Designing a small protein against the HindI endonuclease subunit-like C-terminal domain

The target is the type I restriction enzyme HindI endonuclease subunit-like C-terminal domain-containing protein.

Target sequence: MRQASERGEALGLSDDEVAFYDALETNDSAVKVLGDEALRAIARELVATVRANVTIDWTVRENVRAQLRVLVKRILRKHGYPPDKQEKATRTVLEQAEMLSEQWAAA

Starting binder sequence: SGRAFRILRGYLEELLRRVQGRDYTNRSLAEIARRMARVVRQALRTANEPDADTLRDILELVQIFLAQLADPDHDPTPEELEHSVRTMMSYV

The two are predicted to dock like this:
Amino acid sequence: MRQASERGEALGLSDDEVAFYDALETNDSAVKVLGDEALRAIARELVATVRANVTIDWTVRENVRAQLRVLVKRILRKHGYPPDKQEKATRTVLEQAEMLSEQWAAA
Amino acid sequence: SGRAFRILRGYLEELLRRVQGRDYTNRSLAEIARRMARVVRQALRTANEPDADTLRDILELVQIFLAQLADPDHDPTPEELEHSVRTMMSYV
């Protein structure tokens, strides 16, 4: 049985939310521009959006993956993510979503 | 842009009715979706931000929906189609 990480408790985020927060934090200029609170809000909305929009087999269905890409781009844009970093961040989020969905299917 | 969004909403409501009522073929849904794409492209010729961003997202979702309907390897279930339609509705 998995427990919440110390990092998740420090940030007030679930393990899944921390995964998105950390994946996006690697964009150092985005953290400086957005601030910690906005990045936490993005991470929470990403988890909610991924859970609402993926099925067990989404990684093999191009249409579901493509729909998720559009939704992720909107989330990043809504929260003011730097335009010049949005394409890379979208790719990072989709890769992280794939990893998380595999964990959910294995559980 | 208000007129374009109203027209799109009408098409989306029709798609939802057909899917929920199981009263469709993939071809019939695609015909409606192609009309939606034409409305969106026309609206984009004169749209300003933020409407233009929303319309581009809708166009992308409509194109994804058309690809879903035409997928030779997977025939979408009514539940999958309803999800796609509701995703597009969230933009209108």
């Amino acid at each position: 049985m998995r427990q919440a990480s110390e990092r998740g408790e420090a940030l007030g985020l679930s393990d899944d939310e921390v995964a998105f927060y950390d994946a996006l934090e690697t964009n150092d200029s985005a953290v400086k521009v957005l601030g910690d609170e906005a990045l936490r809000a993005i991470a929470r909305e990403l988890v909610a959006t991924v859970r609402a929009n993926v099925t067990i087999d989404w990684t093999v269905r191009e249409n579901v993956r493509a729909q998720l890409r559009v939704l992720v781009k909107r989330i990043l844009r809504k929260h003011g993510y730097p335009p010049d970093k949005q394409e890379k961040a979208t790719r990072t989020v989709l890769e992280q979503a794939e990893m998380l969905s595999e964990q959910w299917a294995a559980a | 842009s208000g007129r374009a969004f109203r027209i799109l909403r009408g098409y989306l409501e029709e798609l939802l009715r057909r899917v929920q009522g199981r009263d469709y073929t993939n071809r019939s849904l695609a015909e409606i979706a192609r009309r939606m794409a034409r409305v969106v492209r026309q609206a984009l010729r004169t749209a300003n931000e933020p409407d233009a961003d929303t319309l581009r997202d809708i166009l992308e979702l409509v194109q994804i929906f058309l690809a879903q309907l035409a997928d030779p390897d997977h025939d979408p279930t009514p539940e999958e189609l309803e999800h796609s339609v509701r995703t597009m509705m969230s933009y209108v």

All structures here are computed, and the effect of each substitution is inferred from the predicted interface rather than measured.

The first step changes the binder's Glu60 to Arg, and the interface is predicted to become far weaker. Glu60, in the third helix, lies against the target's Val70 and forms a salt bridge with its Lys73. The variant cannot be placed reliably on the target. A likely reason is that arginine turns attraction to that lysine into repulsion. The starting design remains the running best.

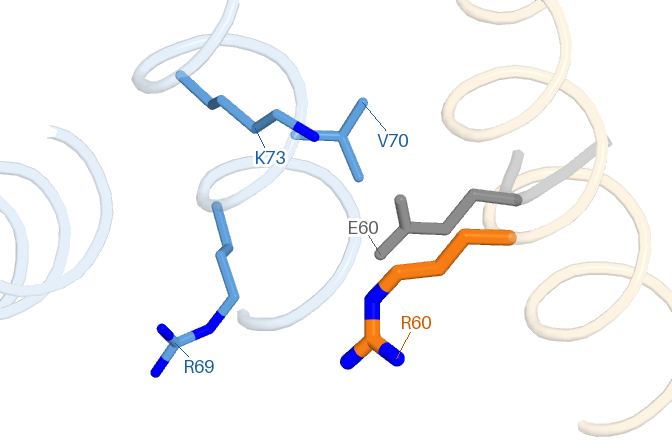
Glu60 to Arg near the target's Arg69, Val70 and Lys73, with the old side chain gray, the new one orange and target residues blue. Here and below, any dashes link polar atoms that lie close in one sampled model; the discussion ignores those that don't recur across predictions.

Given Ile64 to Thr together with His74 to Tyr, predicted binding drops steeply. Ile64, in the third helix, rests against the target's Asn63, Ala66 and Gln67, while His74, in a loop, touches and hydrogen-bonds to the target's Arg61. Threonine offers less nonpolar surface, and tyrosine is bulkier than histidine. Either could do harm, but the modelled arrangement is too uncertain to tell, and both are dropped.

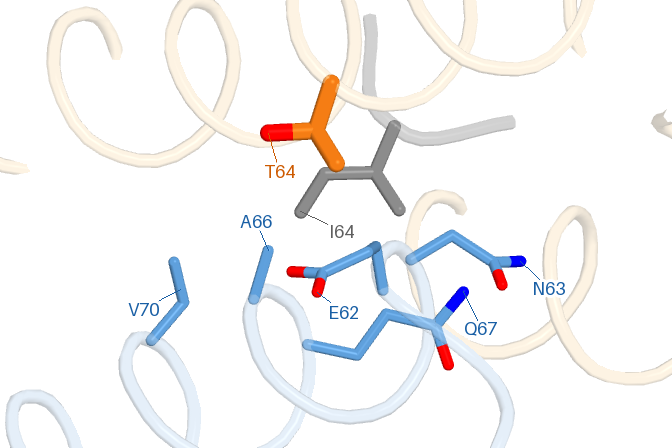
Ile64 to Thr beside the target's Asn63, Ala66 and Gln67.

Changing Glu80 to Tyr probably makes a worse binder, by prediction. Glu80, in the fourth helix, forms a salt bridge with the target's Arg61. Tyrosine removes the charge and adds a large ring, which may fit poorly here, though there is no dependable model of the new complex. Glu80 stays.

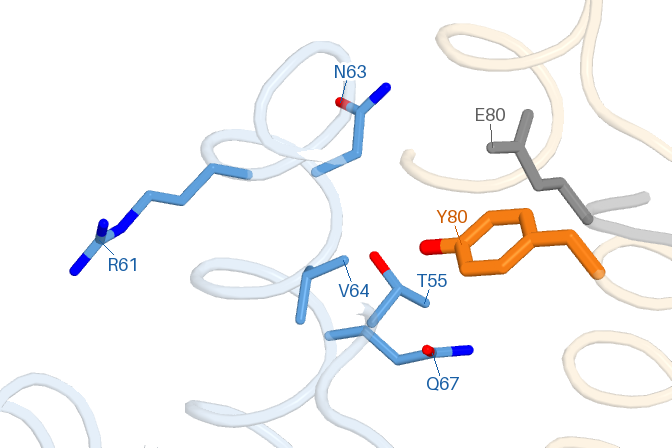
Glu80 to Tyr near the target's Arg61, Asn63 and Gln67.

The next step pairs Asp75 to Pro with Ser90 to Thr, and affinity is estimated to be higher than that of the running best. Position 75 lies in a binder loop and has no lasting contact with the target in either form. Ser90, in the fourth helix, only grazes the target's Arg74, whereas Thr90 hydrogen-bonds to it, including through the backbone. Elsewhere, the binder's Ser84 loses its hydrogen bond to the target's Gln67. The new bonds could explain the gain, but proline might also help by stiffening the loop, so neither substitution can take the credit alone. Both are carried forward.

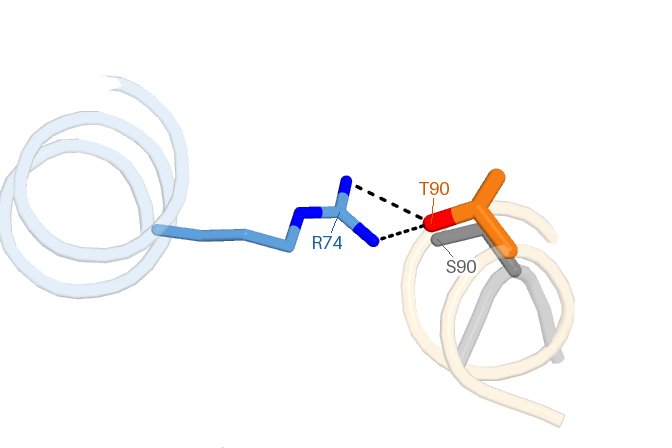
Ser90 to Thr beside the target's Arg74.

With Asp53 to Asn, the modelled binder appears to hold the target about as tightly. Asp53, in the third helix, lies against the target's Arg77 and forms a salt bridge with it. Asparagine has a similar shape but no charge, and keeps the contact without the bridge. This charge pair seems to contribute little, and the running best is unchanged.

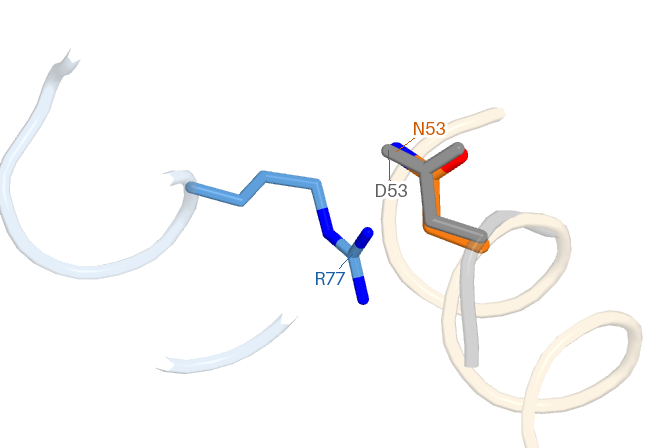
Asp53 to Asn beside the target's Arg77.

Under Asp57 to Asn and Gln68 to Met, the interface is expected to become much weaker. Both sit in the third helix. Asp57 touches the target's Val70 and forms a salt bridge with Arg77, and Gln68 leans on the target's Asn63. The variant has no trustworthy position on the target. Losing the acid may be costly, as may losing a polar amide beside Asn63, but this step cannot separate the two. Neither is kept.

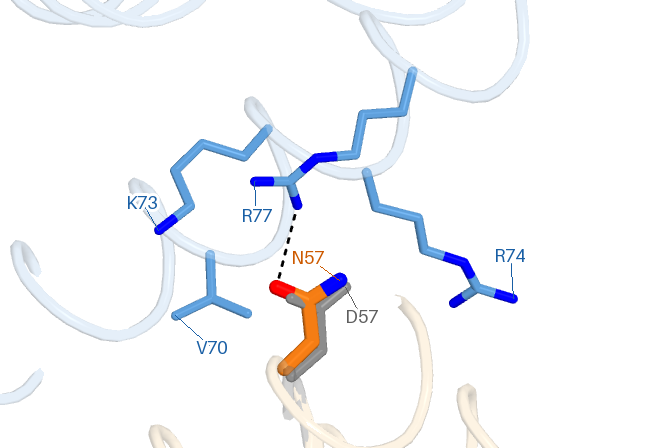
Asp57 to Asn among the target's Val70, Lys73, Arg74 and Arg77.

Computed binding rises when Tyr91 goes to Phe. In the running best, Tyr91, at the end of the fourth helix, sits against the target's Leu71 and Arg74 and hydrogen-bonds to that arginine. Phenylalanine gives up the hydrogen bond, keeps both neighbors and also reaches Val70. The ring probably settles better into this nonpolar patch without a hydroxyl, which is costly to shield from water. Phe91 joins the running best.

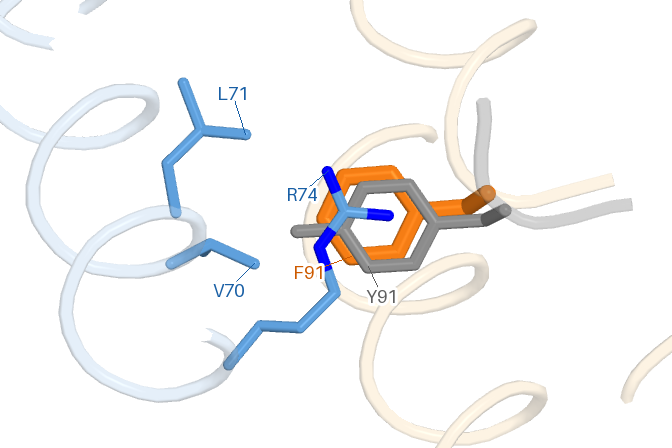
Tyr91 to Phe against the target's Val70, Leu71 and Arg74.

Glu80 to Pro gives what is predicted to be a poorer binder. The salt bridge to the target's Arg61 disappears, and proline makes no stable contact in its place. Lacking a backbone NH, it may also disturb the fourth helix. The substitution is discarded.

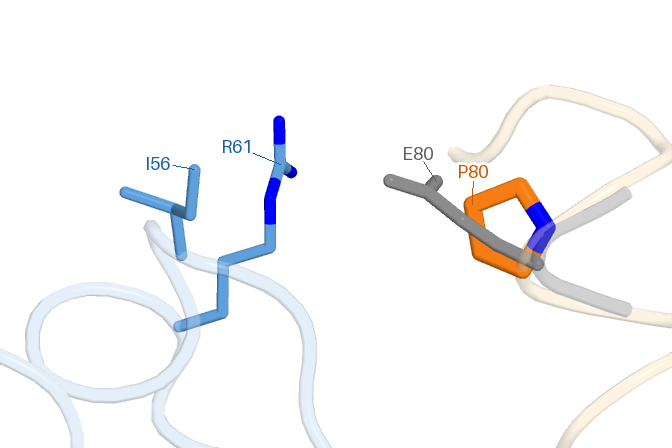
Glu80 to Pro near the target's Ile56 and Arg61.

Asp53 to Asn returns, now with Phe91 present, and the estimated affinity is close to that of the running best. In this model Asp53 touches the target's Arg77 without a salt bridge, and asparagine does the same. A bridge that comes and goes between models fits the idea that this charge matters little. Asp53 is retained.

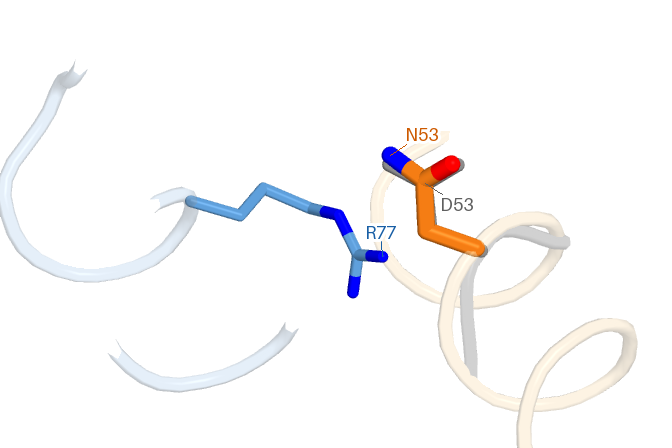
Asp53 to Asn next to the target's Arg77.

With Glu60 to Arg and Glu80 to Leu together, the binder appears in the model to bind less tightly. Arg60 still lies against the target's Val70, but the salt bridge to Lys73 is gone. Leu80 finds the target's Ile56, but cannot pair with Arg61. The added nonpolar contact apparently fails to make up for the lost charge pairs, though the share of each substitution is unknown. Both are set aside.

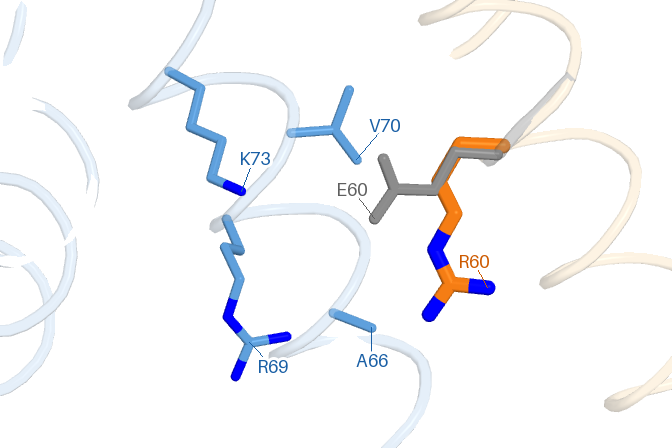
Glu60 to Arg near the target's Ala66, Arg69, Val70 and Lys73.

Under Leu12 to Val, the predicted interface becomes neither stronger nor weaker. The position lies in the binder's first helix, and neither side chain makes sustained contact with the target, so trimming it plausibly has little effect on the interface. Leu12 stays.

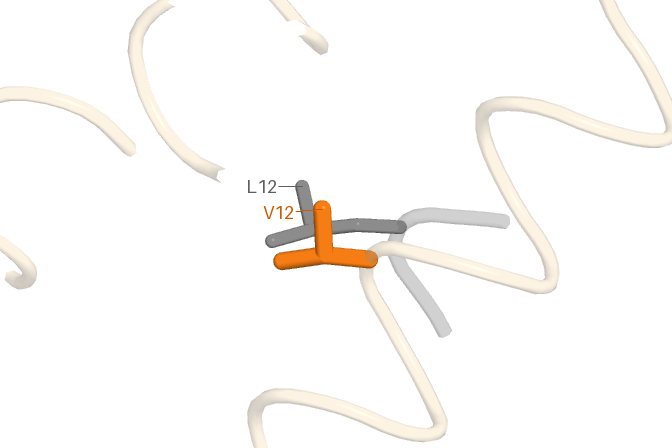
Leu12 to Val, with no target residue close enough to be drawn.

Given Phe91 to Arg, predicted binding falls sharply. The ring that covers the target's Val70, Leu71 and Arg74 is removed, and the complex can no longer be modelled with confidence. Arginine brings a positive charge to a nonpolar patch bordered by another arginine, which is probably unfavorable on both grounds. Phe91 remains.

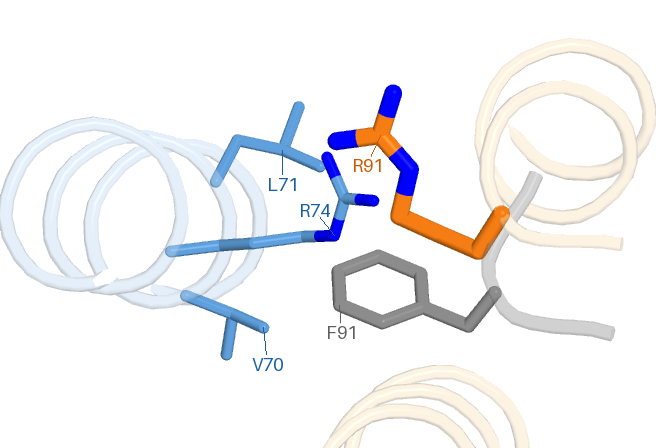
Phe91 to Arg at the target's Val70, Leu71 and Arg74.

Thr87 to Ile probably yields a better binder, according to the prediction. Thr87, one turn before position 91 in the fourth helix, touches the target's Leu71. Isoleucine keeps that contact and extends to Gln67. Both side chains branch at the beta carbon, but isoleucine has an ethyl group where threonine has a hydroxyl, and so probably covers the surface around the leucine better. Ile87 is carried forward.

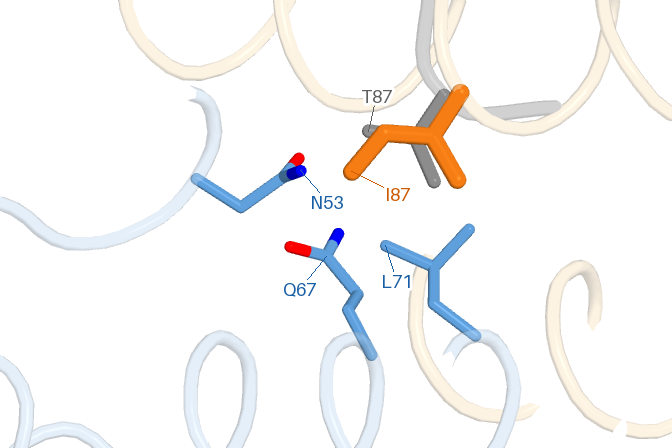
Thr87 to Ile near the target's Asn53, Gln67 and Leu71.

The variant combining Asp53 to Gln and Gln68 to Glu has an estimated affinity near that of the running best. Gln53 stays against the target's Arg77 but loses the salt bridge present in the running best. Glu68 keeps its contact with the target's Asn63 and adds a hydrogen bond to it. Elsewhere, the binder's His74 comes to touch Arg61, and its Glu60 loses the bridge to Lys73. These shifts may cancel or may each be small. Neither substitution is adopted.

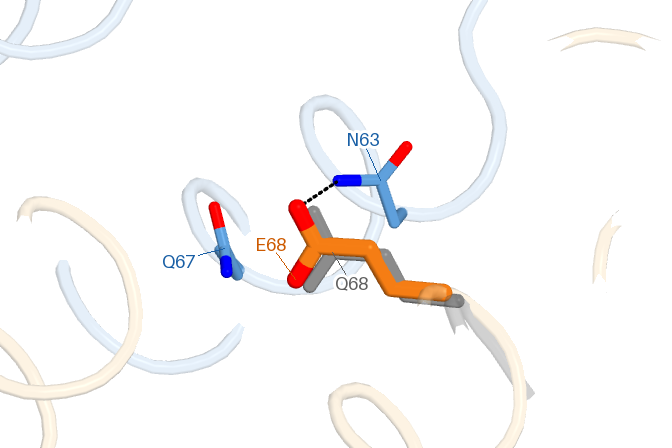
Gln68 to Glu beside the target's Asn63 and Gln67.

With Asp53 to Gln alone, the binder appears to bind about as tightly in the model. Again the contact with the target's Arg77 survives, while the salt bridges from position 53 to Arg77 and from Glu60 to Lys73 lapse. Comparison with the previous step suggests that Glu68 adds little. The running best stands.

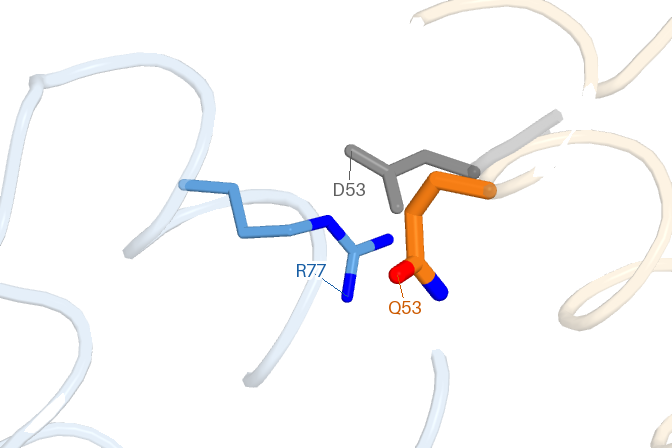
Asp53 to Gln beside the target's Arg77.

Under Glu80 to Asn, the interface is expected to stay about as strong. A hydrogen bond to the target's Arg61 replaces the salt bridge. Set beside the results for tyrosine and proline, this suggests that the position needs a compact polar partner for the arginine more than it needs a full charge. Glu80 is kept.

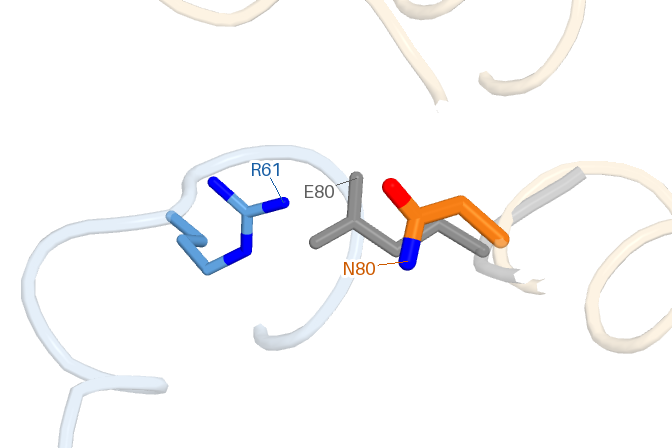
Glu80 to Asn beside the target's Arg61.

Given Asp57 to Glu and Thr90 to Tyr, computed binding drops by a large margin. Glu57 preserves the contact with the target's Val70 and the salt bridge to Arg77, and also reaches Arg74. Tyr90 loses threonine's hydrogen bonds to Arg74 and only brushes the target's Glu45, Leu71, Arg74 and Lys78. The binder's Glu60 also loses a salt bridge to the target's Arg69. The contacts point toward the bulky tyrosine, though the longer acid may contribute. Neither is carried forward.

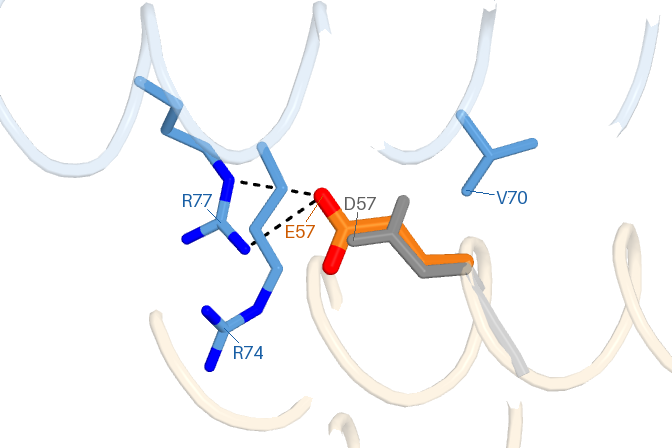
Asp57 to Glu near the target's Val70, Arg74 and Arg77.

Asp57 to Glu with Thr90 to Asp is predicted to make a worse binder. Glu57 again keeps its contacts with the target's Val70 and Arg77. Asp90, despite its complementary charge, makes only glancing contact with Arg74, and the hydrogen bonds are lost. The penalty is smaller than with tyrosine, so the side chain at position 90 matters, but the effect of Glu57 alone remains unknown. Both substitutions are dropped.

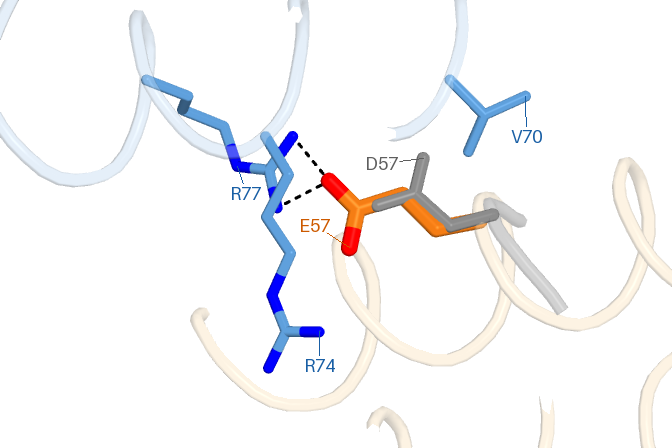
Asp57 to Glu among the target's Val70, Arg74 and Arg77.

The best design overall carries Asp75 to Pro, Thr87 to Ile, Ser90 to Thr and Tyr91 to Phe. It is predicted to bind far better than the starting design, and its interface is modelled with confidence.

Final binder sequence: SGRAFRILRGYLEELLRRVQGRDYTNRSLAEIARRMARVVRQALRTANEPDADTLRDILELVQIFLAQLADPDHPPTPEELEHSVRIMMTFV

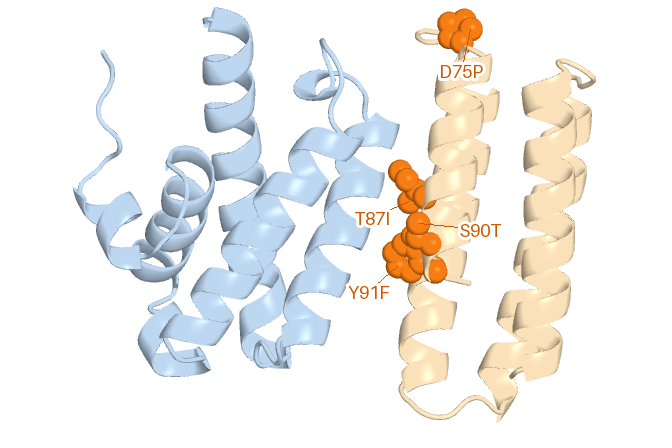
The final complex, with the target pale blue, the binder pale orange and side chains that differ from the start as orange spheres.

The predictions favor a binder whose third and fourth helices cover the target's Gln67, Val70 and Leu71 with nonpolar side chains. Ile87 and Phe91 are the best supported, each improving on a hydroxyl-bearing residue. Leu61 and Ile64 also lie against this surface, though neither is tested alone.

Around that patch, the predictions favor acidic or polar partners for the target's basic residues: Glu60 for Arg69 and Lys73, Asp57 for Arg77, Thr90 for Arg74, and Glu or Asn at 80 for Arg61. The evidence for Asp57 and Thr90 comes only from paired substitutions. The binder's His83 and Ser84, both untested, hydrogen-bond to the target's Asn53 and Gln67, and position 53 accepts Asp, Asn or Gln. The predictions disfavor arginine at 60 or 91, tyrosine or proline at 80, and probably tyrosine or aspartate at 90.